The target is a Nudix hydrolase domain-containing protein from Bacillales.

Target sequence: MNRRRACAAIIENDSILLVKEVFPDKVMWGLPGGGLEEGESFEEAVIREVKEEVTLDVEVERLLYTGTYALGEERCYLVTKATEQRAVLGFDPEEDKLHYLADLRWFPLSSQKEHVQVAKVLSALKLDVI

Starting minibinder sequence: MVEVLKEYPPIHVTAENGKKYYAEVILIRDENGEYKVYFSLFPMDDNGEVSWPHVFPIPVGKDEEISRERFKEISLELLKTLQ

Co-folded model of the target and the binder:
Amino acid sequence: MNRRRACAAIIENDSILLVKEVFPDKVMWGLPGGGLEEGESFEEAVIREVKEEVTLDVEVERLLYTGTYALGEERCYLVTKATEQRAVLGFDPEEDKLHYLADLRWFPLSSQKEHVQVAKVLSALKLDVI
Amino acid sequence: MVEVLKEYPPIHVTAENGKKYYAEVILIRDENGEYKVYFSLFPMDDNGEVSWPHVFPIPVGKDEEISRERFKEISLELLKTLQ
């Protein structure tokens, strides 16, 4: 089965939340997200992943883009916080020492125009000129 | 189920316009039994950290042995071109 994943655009004050993912041979900044679990919809997955990775309870506003990545299909959703919360890196005691989340950070959207995921987010939000 | 069968050590490349990338080449078999080579270019910042990749899938066939040989050929050609 092709792997399907969902990710979230979380935007506050003209900044977007990215997470730092560490691999054995690279360090990558990307949108919070991950693979669907069995029986899970894309929207359920993005809500769960945001809670797990950055400790935010969110609601899906709308789909921003669909795309292909190496392991399958990716969908990105615009989400909003359900309550006033601060994003905090999630803890996963079963996290692989060779592949883990190390940080989260808010980046000005203007600084991320060359980021592949953020570029697609910006294109989908063209009514909000940046 | 998508299965990663083989990957070469990743490399750093600089494009003609001066942009830097981290490059990965992997061989996968998708859930339909089709083999593909995935070439992924991750944009790299000045600190050596990367962002989400541009992904270029290359179909190679349904026969594992032939596909593994195609993977070697594609990987070697990419390494020569990118270095």

All structures and binding changes described here are computational predictions, and none has been confirmed by measurement.

Trial 1. With p.Val50Met in place, predicted binding falls, and the starting design remains the template, the best design so far. Binder Val50, in strand 5, forms backbone hydrogen bonds with target Val27 and Trp29 and rests against Lys26 and Met28. The variant cannot be placed reliably on the target. A short, β-branched side chain may support this strand pairing better than flexible methionine.

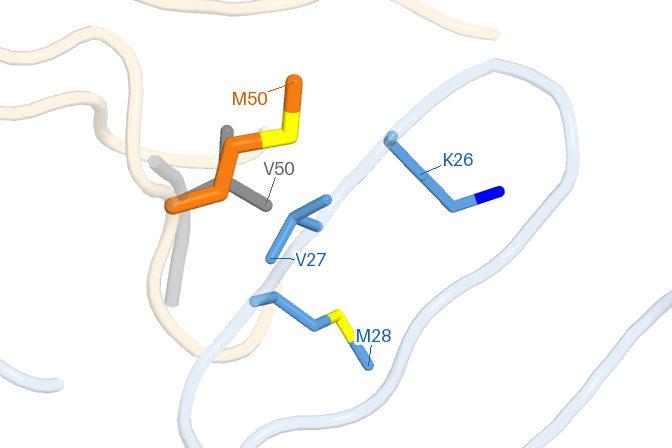
Binder p.Val50Met, with the old side chain in gray, the new one in orange and target Lys26, Val27 and Met28 in blue. The close-ups each come from a single predicted structure, whose polar contacts are dashed; the text follows the consensus of the predictions, so the two can differ.

Trial 2. Binding to the target under p.Val50Leu is predicted to be impaired. The pairing with target Val27 and Trp29 gives way to an uncertain binding mode. Leucine, like methionine, is hydrophobic but longer than valine and not β-branched, suggesting that shape matters here.

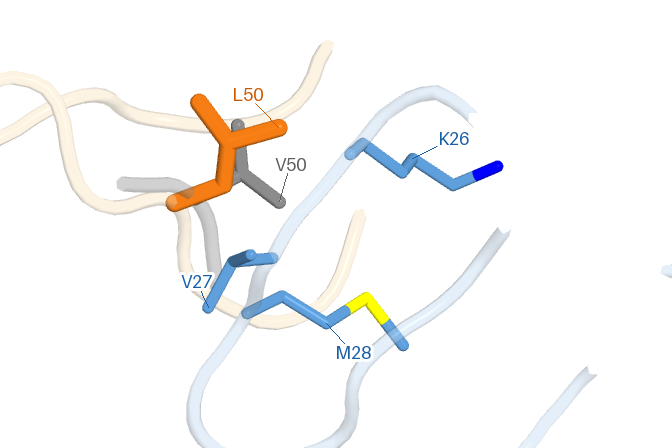
Binder p.Val50Leu beside target Lys26, Val27 and Met28.

Trial 3. Here p.Glu31Leu lowers predicted binding. Binder loop residue Glu31 lies against target Met1 and hydrogen-bonds to its backbone. Leucine's side chain cannot form that bond and may be poorly suited to this loop, although the modelled complex is too uncertain to show its contacts.

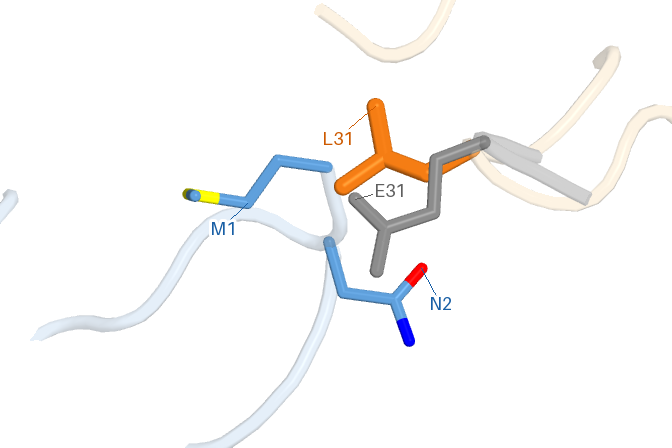
Binder p.Glu31Leu, overlaid on the template's pose, with target Met1 and Asn2.

Trial 4. With p.Trp52Phe in place, computed binding stays about level, and the template is unchanged. From a binder loop, Trp52 contacts target Arg5, Met28, Tyr69, Glu74, Val116 and Gln117. Phenylalanine no longer reaches Arg5 or Met28 but keeps the rest, so a smaller aromatic ring appears to fill the site adequately.

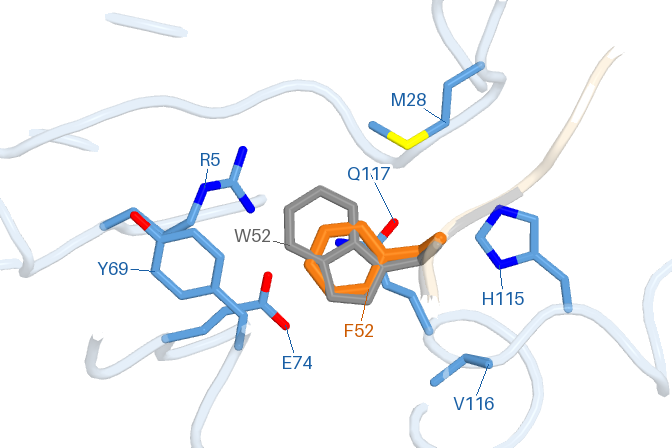
Binder p.Trp52Phe among target Arg5, Met28, Tyr69, Glu74, Val116 and Gln117.

Trial 5. Modelled binding under p.His54Arg is impaired. Binder His54, in strand 6, leans on target Val116, whereas the arginine variant has no dependable placement. A long, positively charged side chain is plausibly a poorer partner for valine than a compact ring.

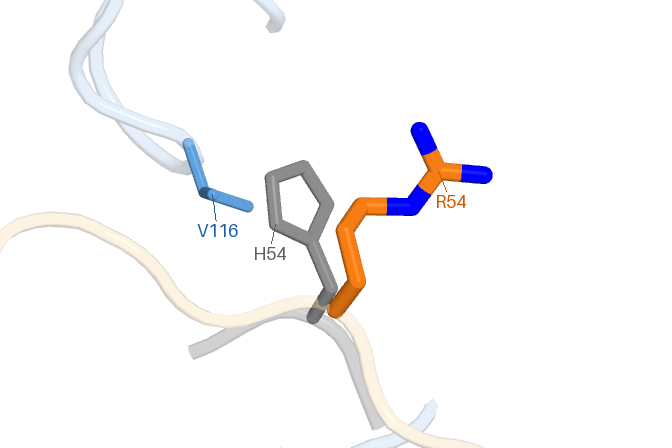
Binder p.His54Arg, overlaid on the template's pose, with target Val116.

Trial 6. Here p.Tyr22Leu + p.Ser51Phe lowers expected binding. Binder Tyr22, in strand 3, lies against target Asp25 and Lys26, and binder Ser51, in strand 5, meets target His115. The variant's contacts cannot be assigned. Either the lost ring at position 22 or the added bulk at position 51 could be responsible.

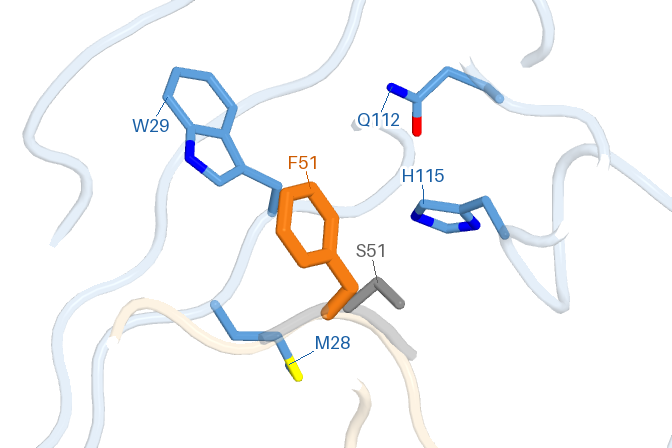
Binder p.Ser51Phe with target Met28, Trp29, Gln112 and His115.

Trial 7. With p.Tyr22His in place, predicted binding rises, and the variant becomes the template. Binder His22 keeps tyrosine's contacts with target Asp25 and Lys26, and its smaller polar ring may suit this charged loop. Elsewhere, binder Val2 gains contacts with target Arg3 and Leu71, and binder Glu31 forms a salt bridge with Arg3, so the benefit need not be local.

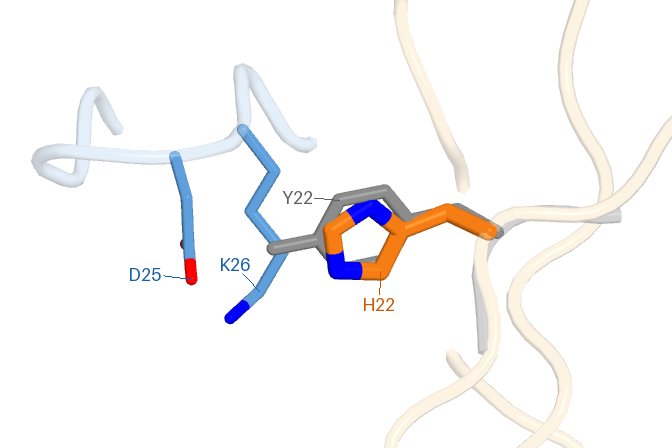
Binder p.Tyr22His beside target Asp25 and Lys26.

Trial 8. Binding under p.Val2Phe + p.Phe42Trp is predicted to be severely impaired. In the template, binder loop residue Val2 touches target Arg3 and Leu71, while binder Phe42, in strand 4, sits on target Lys26 and Met28. No reliable complex emerges for the variant. Both swaps add bulk and could crowd the interface, but this trial does not separate them.

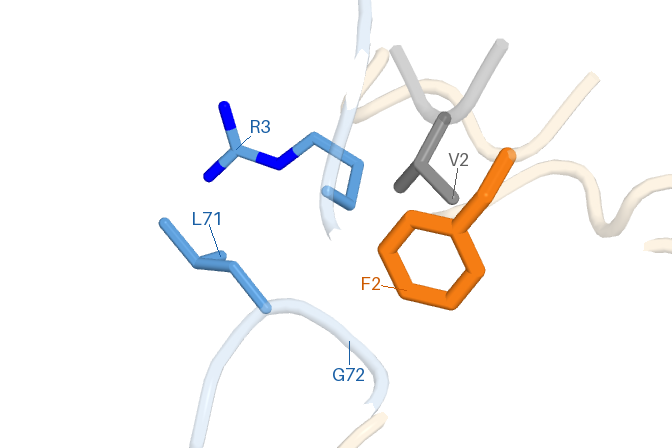
Binder p.Val2Phe with target Arg3, Leu71 and Gly72.

Trial 9. Here p.Ser51His lowers computed binding. Binder His51 retains serine's contact with target His115 and adds one with Trp29, so the contacts alone do not explain the decline. A small side chain may fit best beside the paired strand, which would also agree with the result for the variant carrying Phe51.

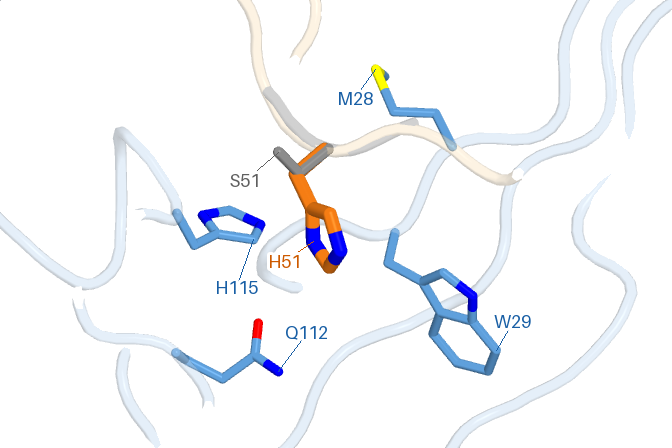
Binder p.Ser51His with target Met28, Trp29, Gln112 and His115.

Trial 10. With p.Met1Ser in place, predicted binding stays roughly level, and the swap is not adopted. The binder's first residue grazes target Arg3 as methionine and target Met1 as serine. The salt bridge between binder Glu31 and target Arg3 disappears at no evident cost.

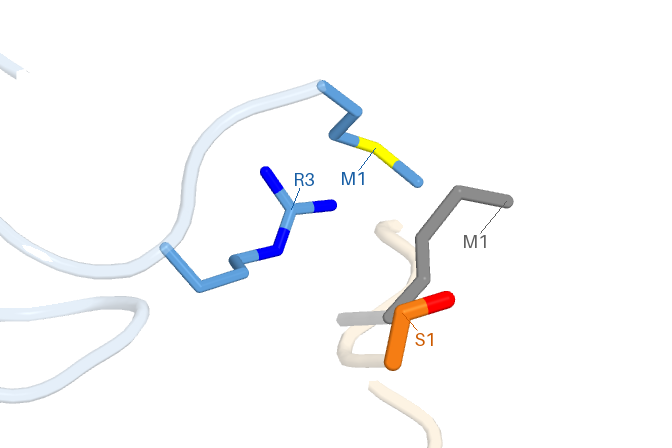
Binder p.Met1Ser near target Met1 and Arg3.

Trial 11. Modelled binding under p.Phe42Glu is greatly impaired, and the binder's position becomes uncertain. The ring of binder Phe42 probably covers target Met28 and the aliphatic stem of Lys26. Glutamate could in principle pair with the lysine's charge, but offers little of that nonpolar surface.

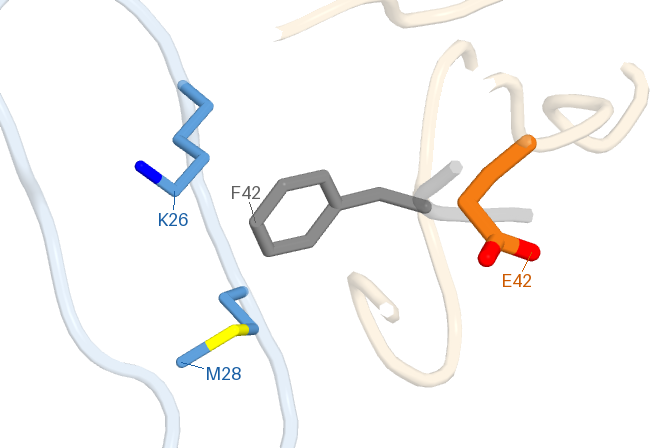
Binder p.Phe42Glu, overlaid on the template's pose, with target Lys26 and Met28.

Trial 12. Here p.Val2Phe keeps predicted binding about steady, and the template retains valine. Binder Phe2 still touches target Leu71 and trades the contact with Arg3 for packing and a backbone hydrogen bond with target Met1. The salt bridge from binder Glu31 is again lost. Since this swap is tolerated alone, the large decline in trial 8 likely stems from p.Phe42Trp, by itself or in combination.

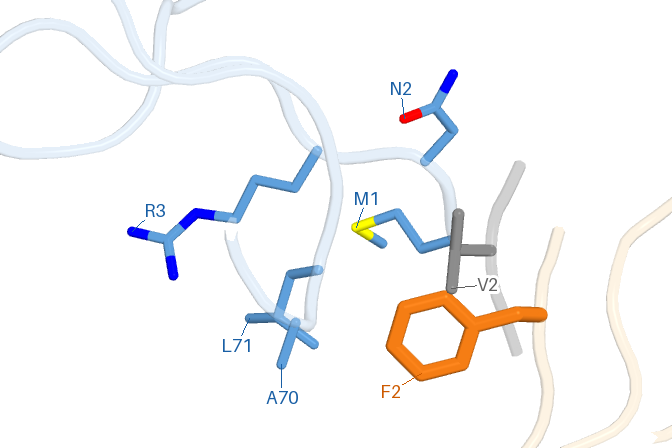
Binder p.Val2Phe with target Met1, Asn2, Arg3, Ala70 and Leu71.

Trial 13. With p.Glu31Ile in place, expected binding falls sharply. The swap removes the salt bridge from binder Glu31 to target Arg3 and leaves no well-defined complex. That bridge is lost harmlessly in trials 10 and 12, so it is an insufficient explanation. Taken with p.Glu31Leu, the result suggests that the binder loop itself tolerates a hydrophobic residue poorly here.

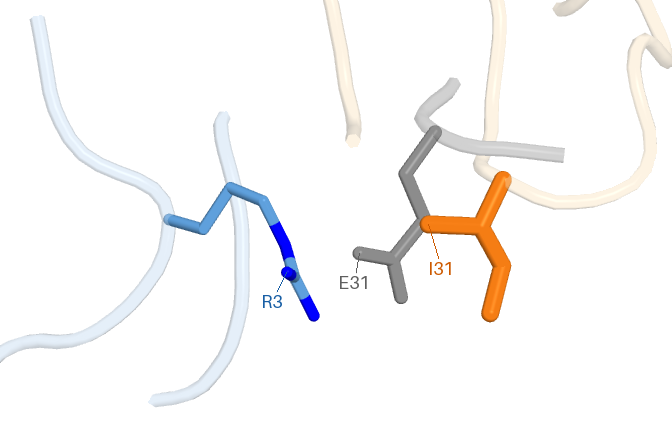
Binder p.Glu31Ile, overlaid on the template's pose, with target Arg3.

Trial 14. Binding under p.Lys19Leu + p.Trp52Asn is computed to be strongly impaired. Binder Lys19, in strand 3, forms a salt bridge with target Glu114, and binder Trp52 nestles among target Arg5, Met28, Tyr69, Val116 and Gln117. The variant, which cannot be positioned with confidence, gives up both the charge and the aromatic ring, so the share of each is unknown.

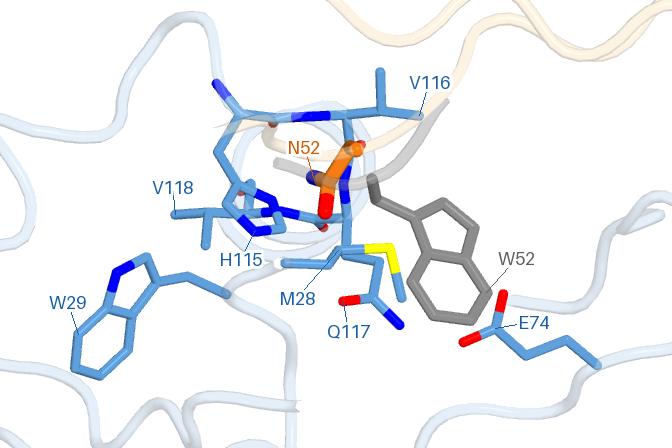
Binder p.Trp52Asn, overlaid on the template's pose, with target residues including Met28, Glu74, Val116 and Gln117.

Trial 15. Here p.Val37Phe raises predicted binding and joins His22 in the template. Binder position 37, in strand 4, makes no persistent target contact as either residue, and the salt bridge from binder Glu31 to target Arg3 is lost. The contacts do not explain the gain, though the larger side chain might improve packing within the binder.

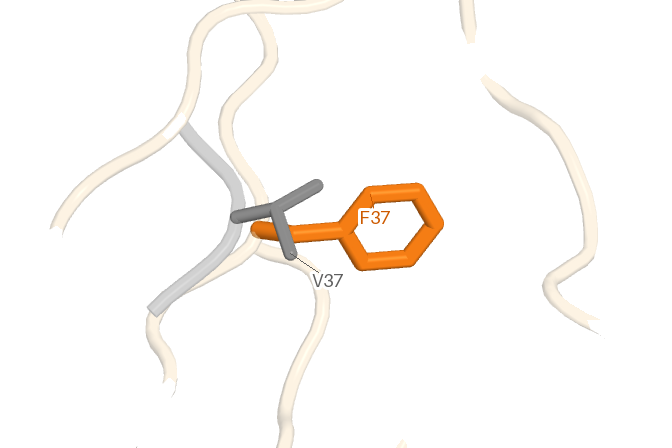
Binder p.Val37Phe, with no target residue near enough to be drawn.

Trial 16. With p.Trp52Leu in place, modelled binding falls steeply. In the current template, binder Trp52 contacts target Arg5, Met28, Val116 and Gln117, while the leucine variant has no trustworthy arrangement. Given the earlier tolerance of phenylalanine, the site seems to need a flat aromatic face as well as hydrophobicity.

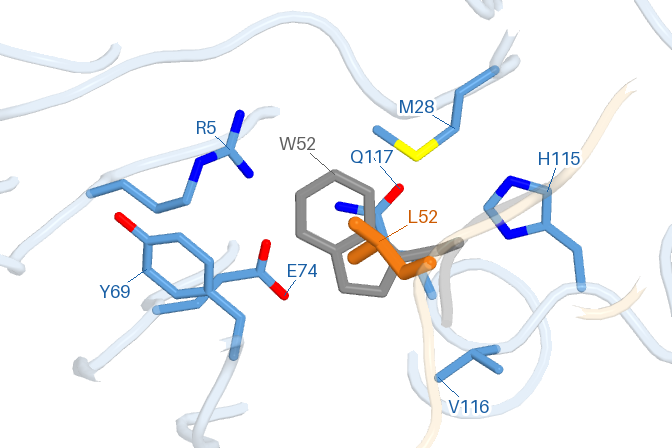
Binder p.Trp52Leu among target Arg5, Met28, Tyr69, Glu74, Val116 and Gln117.

Trial 17. Predicted binding under p.Trp52Gln is severely impaired, and the new contacts are unresolved. A flexible polar amide probably cannot replace the binder's broad ring against target Met28, Val116 and their neighbors. By analogy, Asn52 may have contributed to the decline in trial 14.

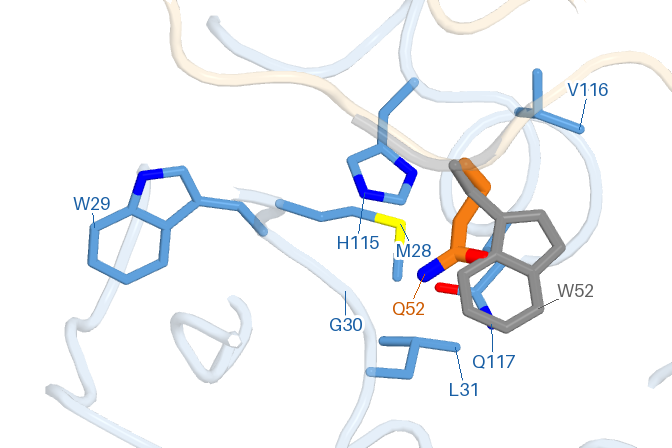
Binder p.Trp52Gln, overlaid on the template's pose, with target residues including Met28, Trp29, Val116 and Gln117.

Trial 18. Here p.Met1Ser + p.Tyr38Val raises computed binding, and both swaps enter the template. Binder Met1 has no lasting target contact beforehand, whereas Ser1 forms a backbone-to-backbone hydrogen bond with target Met1. In strand 4, binder Val38 keeps tyrosine's contact with target Ala70 using a smaller side chain well suited to strands. The neutral result of trial 10 might point to Val38, but that trial involves a different template and lacks the new hydrogen bond, so the gain is assigned to the pair.

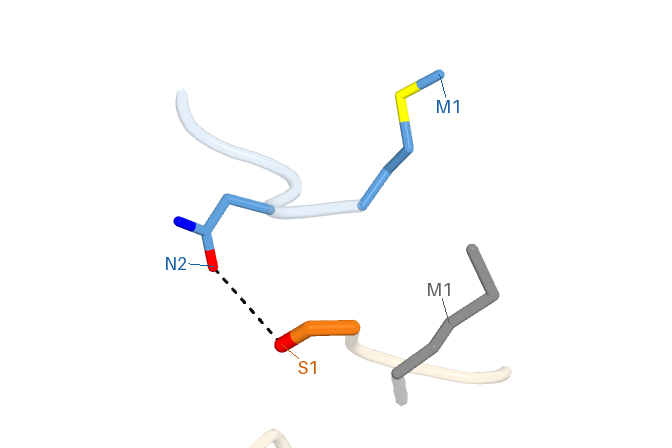
Binder p.Met1Ser near target Met1 and Asn2.

Trial 19. With p.Phe42Arg in place, predicted binding falls sharply, and the template stands. The packing of binder Phe42 against target Lys26 and Met28 gives way to an ill-defined complex. Arginine may repel the lysine, but glutamate also fares very poorly, making loss of the fitted nonpolar ring the likelier common cause.

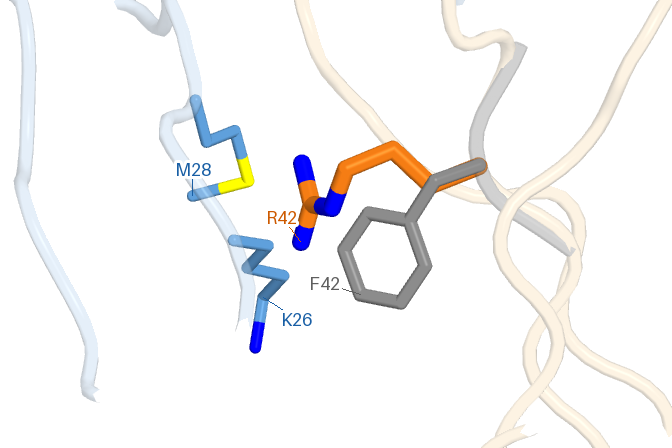
Binder p.Phe42Arg, overlaid on the template's pose, with target Lys26 and Met28.

The best design overall comes from trial 18 and carries p.Met1Ser + p.Tyr22His + p.Val37Phe + p.Tyr38Val. Its predicted binding is far better than that of the starting design, and its interface is modelled with confidence.

Final sequence: SVEVLKEYPPIHVTAENGKKYHAEVILIRDENGEYKFVFSLFPMDDNGEVSWPHVFPIPVGKDEEISRERFKEISLELLKTLQ

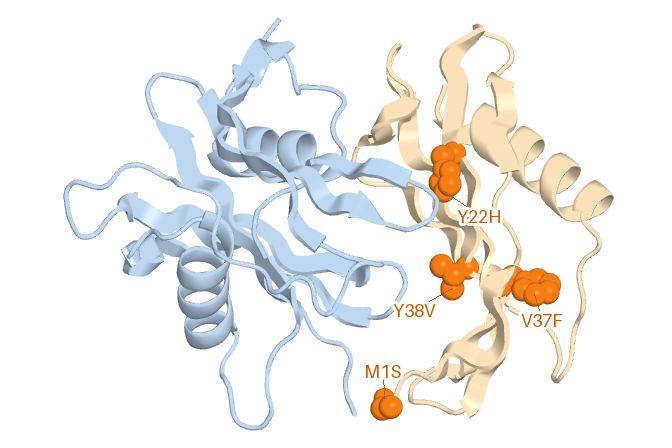
The whole final complex, with the target in pale blue, the binder in pale orange and side chains that differ from the start as orange spheres.

Against this target, the predictions favor a binder that pairs a strand with target Val27 and Trp29 through a compact valine at position 50, and sets aromatic rings against target Met28. Binder position 42 does best with phenylalanine, which also covers target Lys26. Binder position 52 accepts tryptophan or phenylalanine against target Val116 and Gln117.

Around this core, the favored binder residues are histidine at 22 beside target Asp25 and Lys26, a small serine at 51 beside target His115, and histidine at 54 against target Val116. Binder position 2 can meet target Leu71 with valine or phenylalanine. Binder Lys19, Glu24 and Glu49 keep modelled salt bridges with target Glu114, Lys26 and Lys20, respectively, although none is tested alone. The predictions also favor binder Phe37, despite its lack of steady target contact, and Ser1 together with Val38.

In the binder, the predictions argue against longer side chains at 50, bulky rings at 51, nonaromatic residues at 52, arginine at 54, charged residues and probably tryptophan at 42, and aliphatic replacements for Glu31.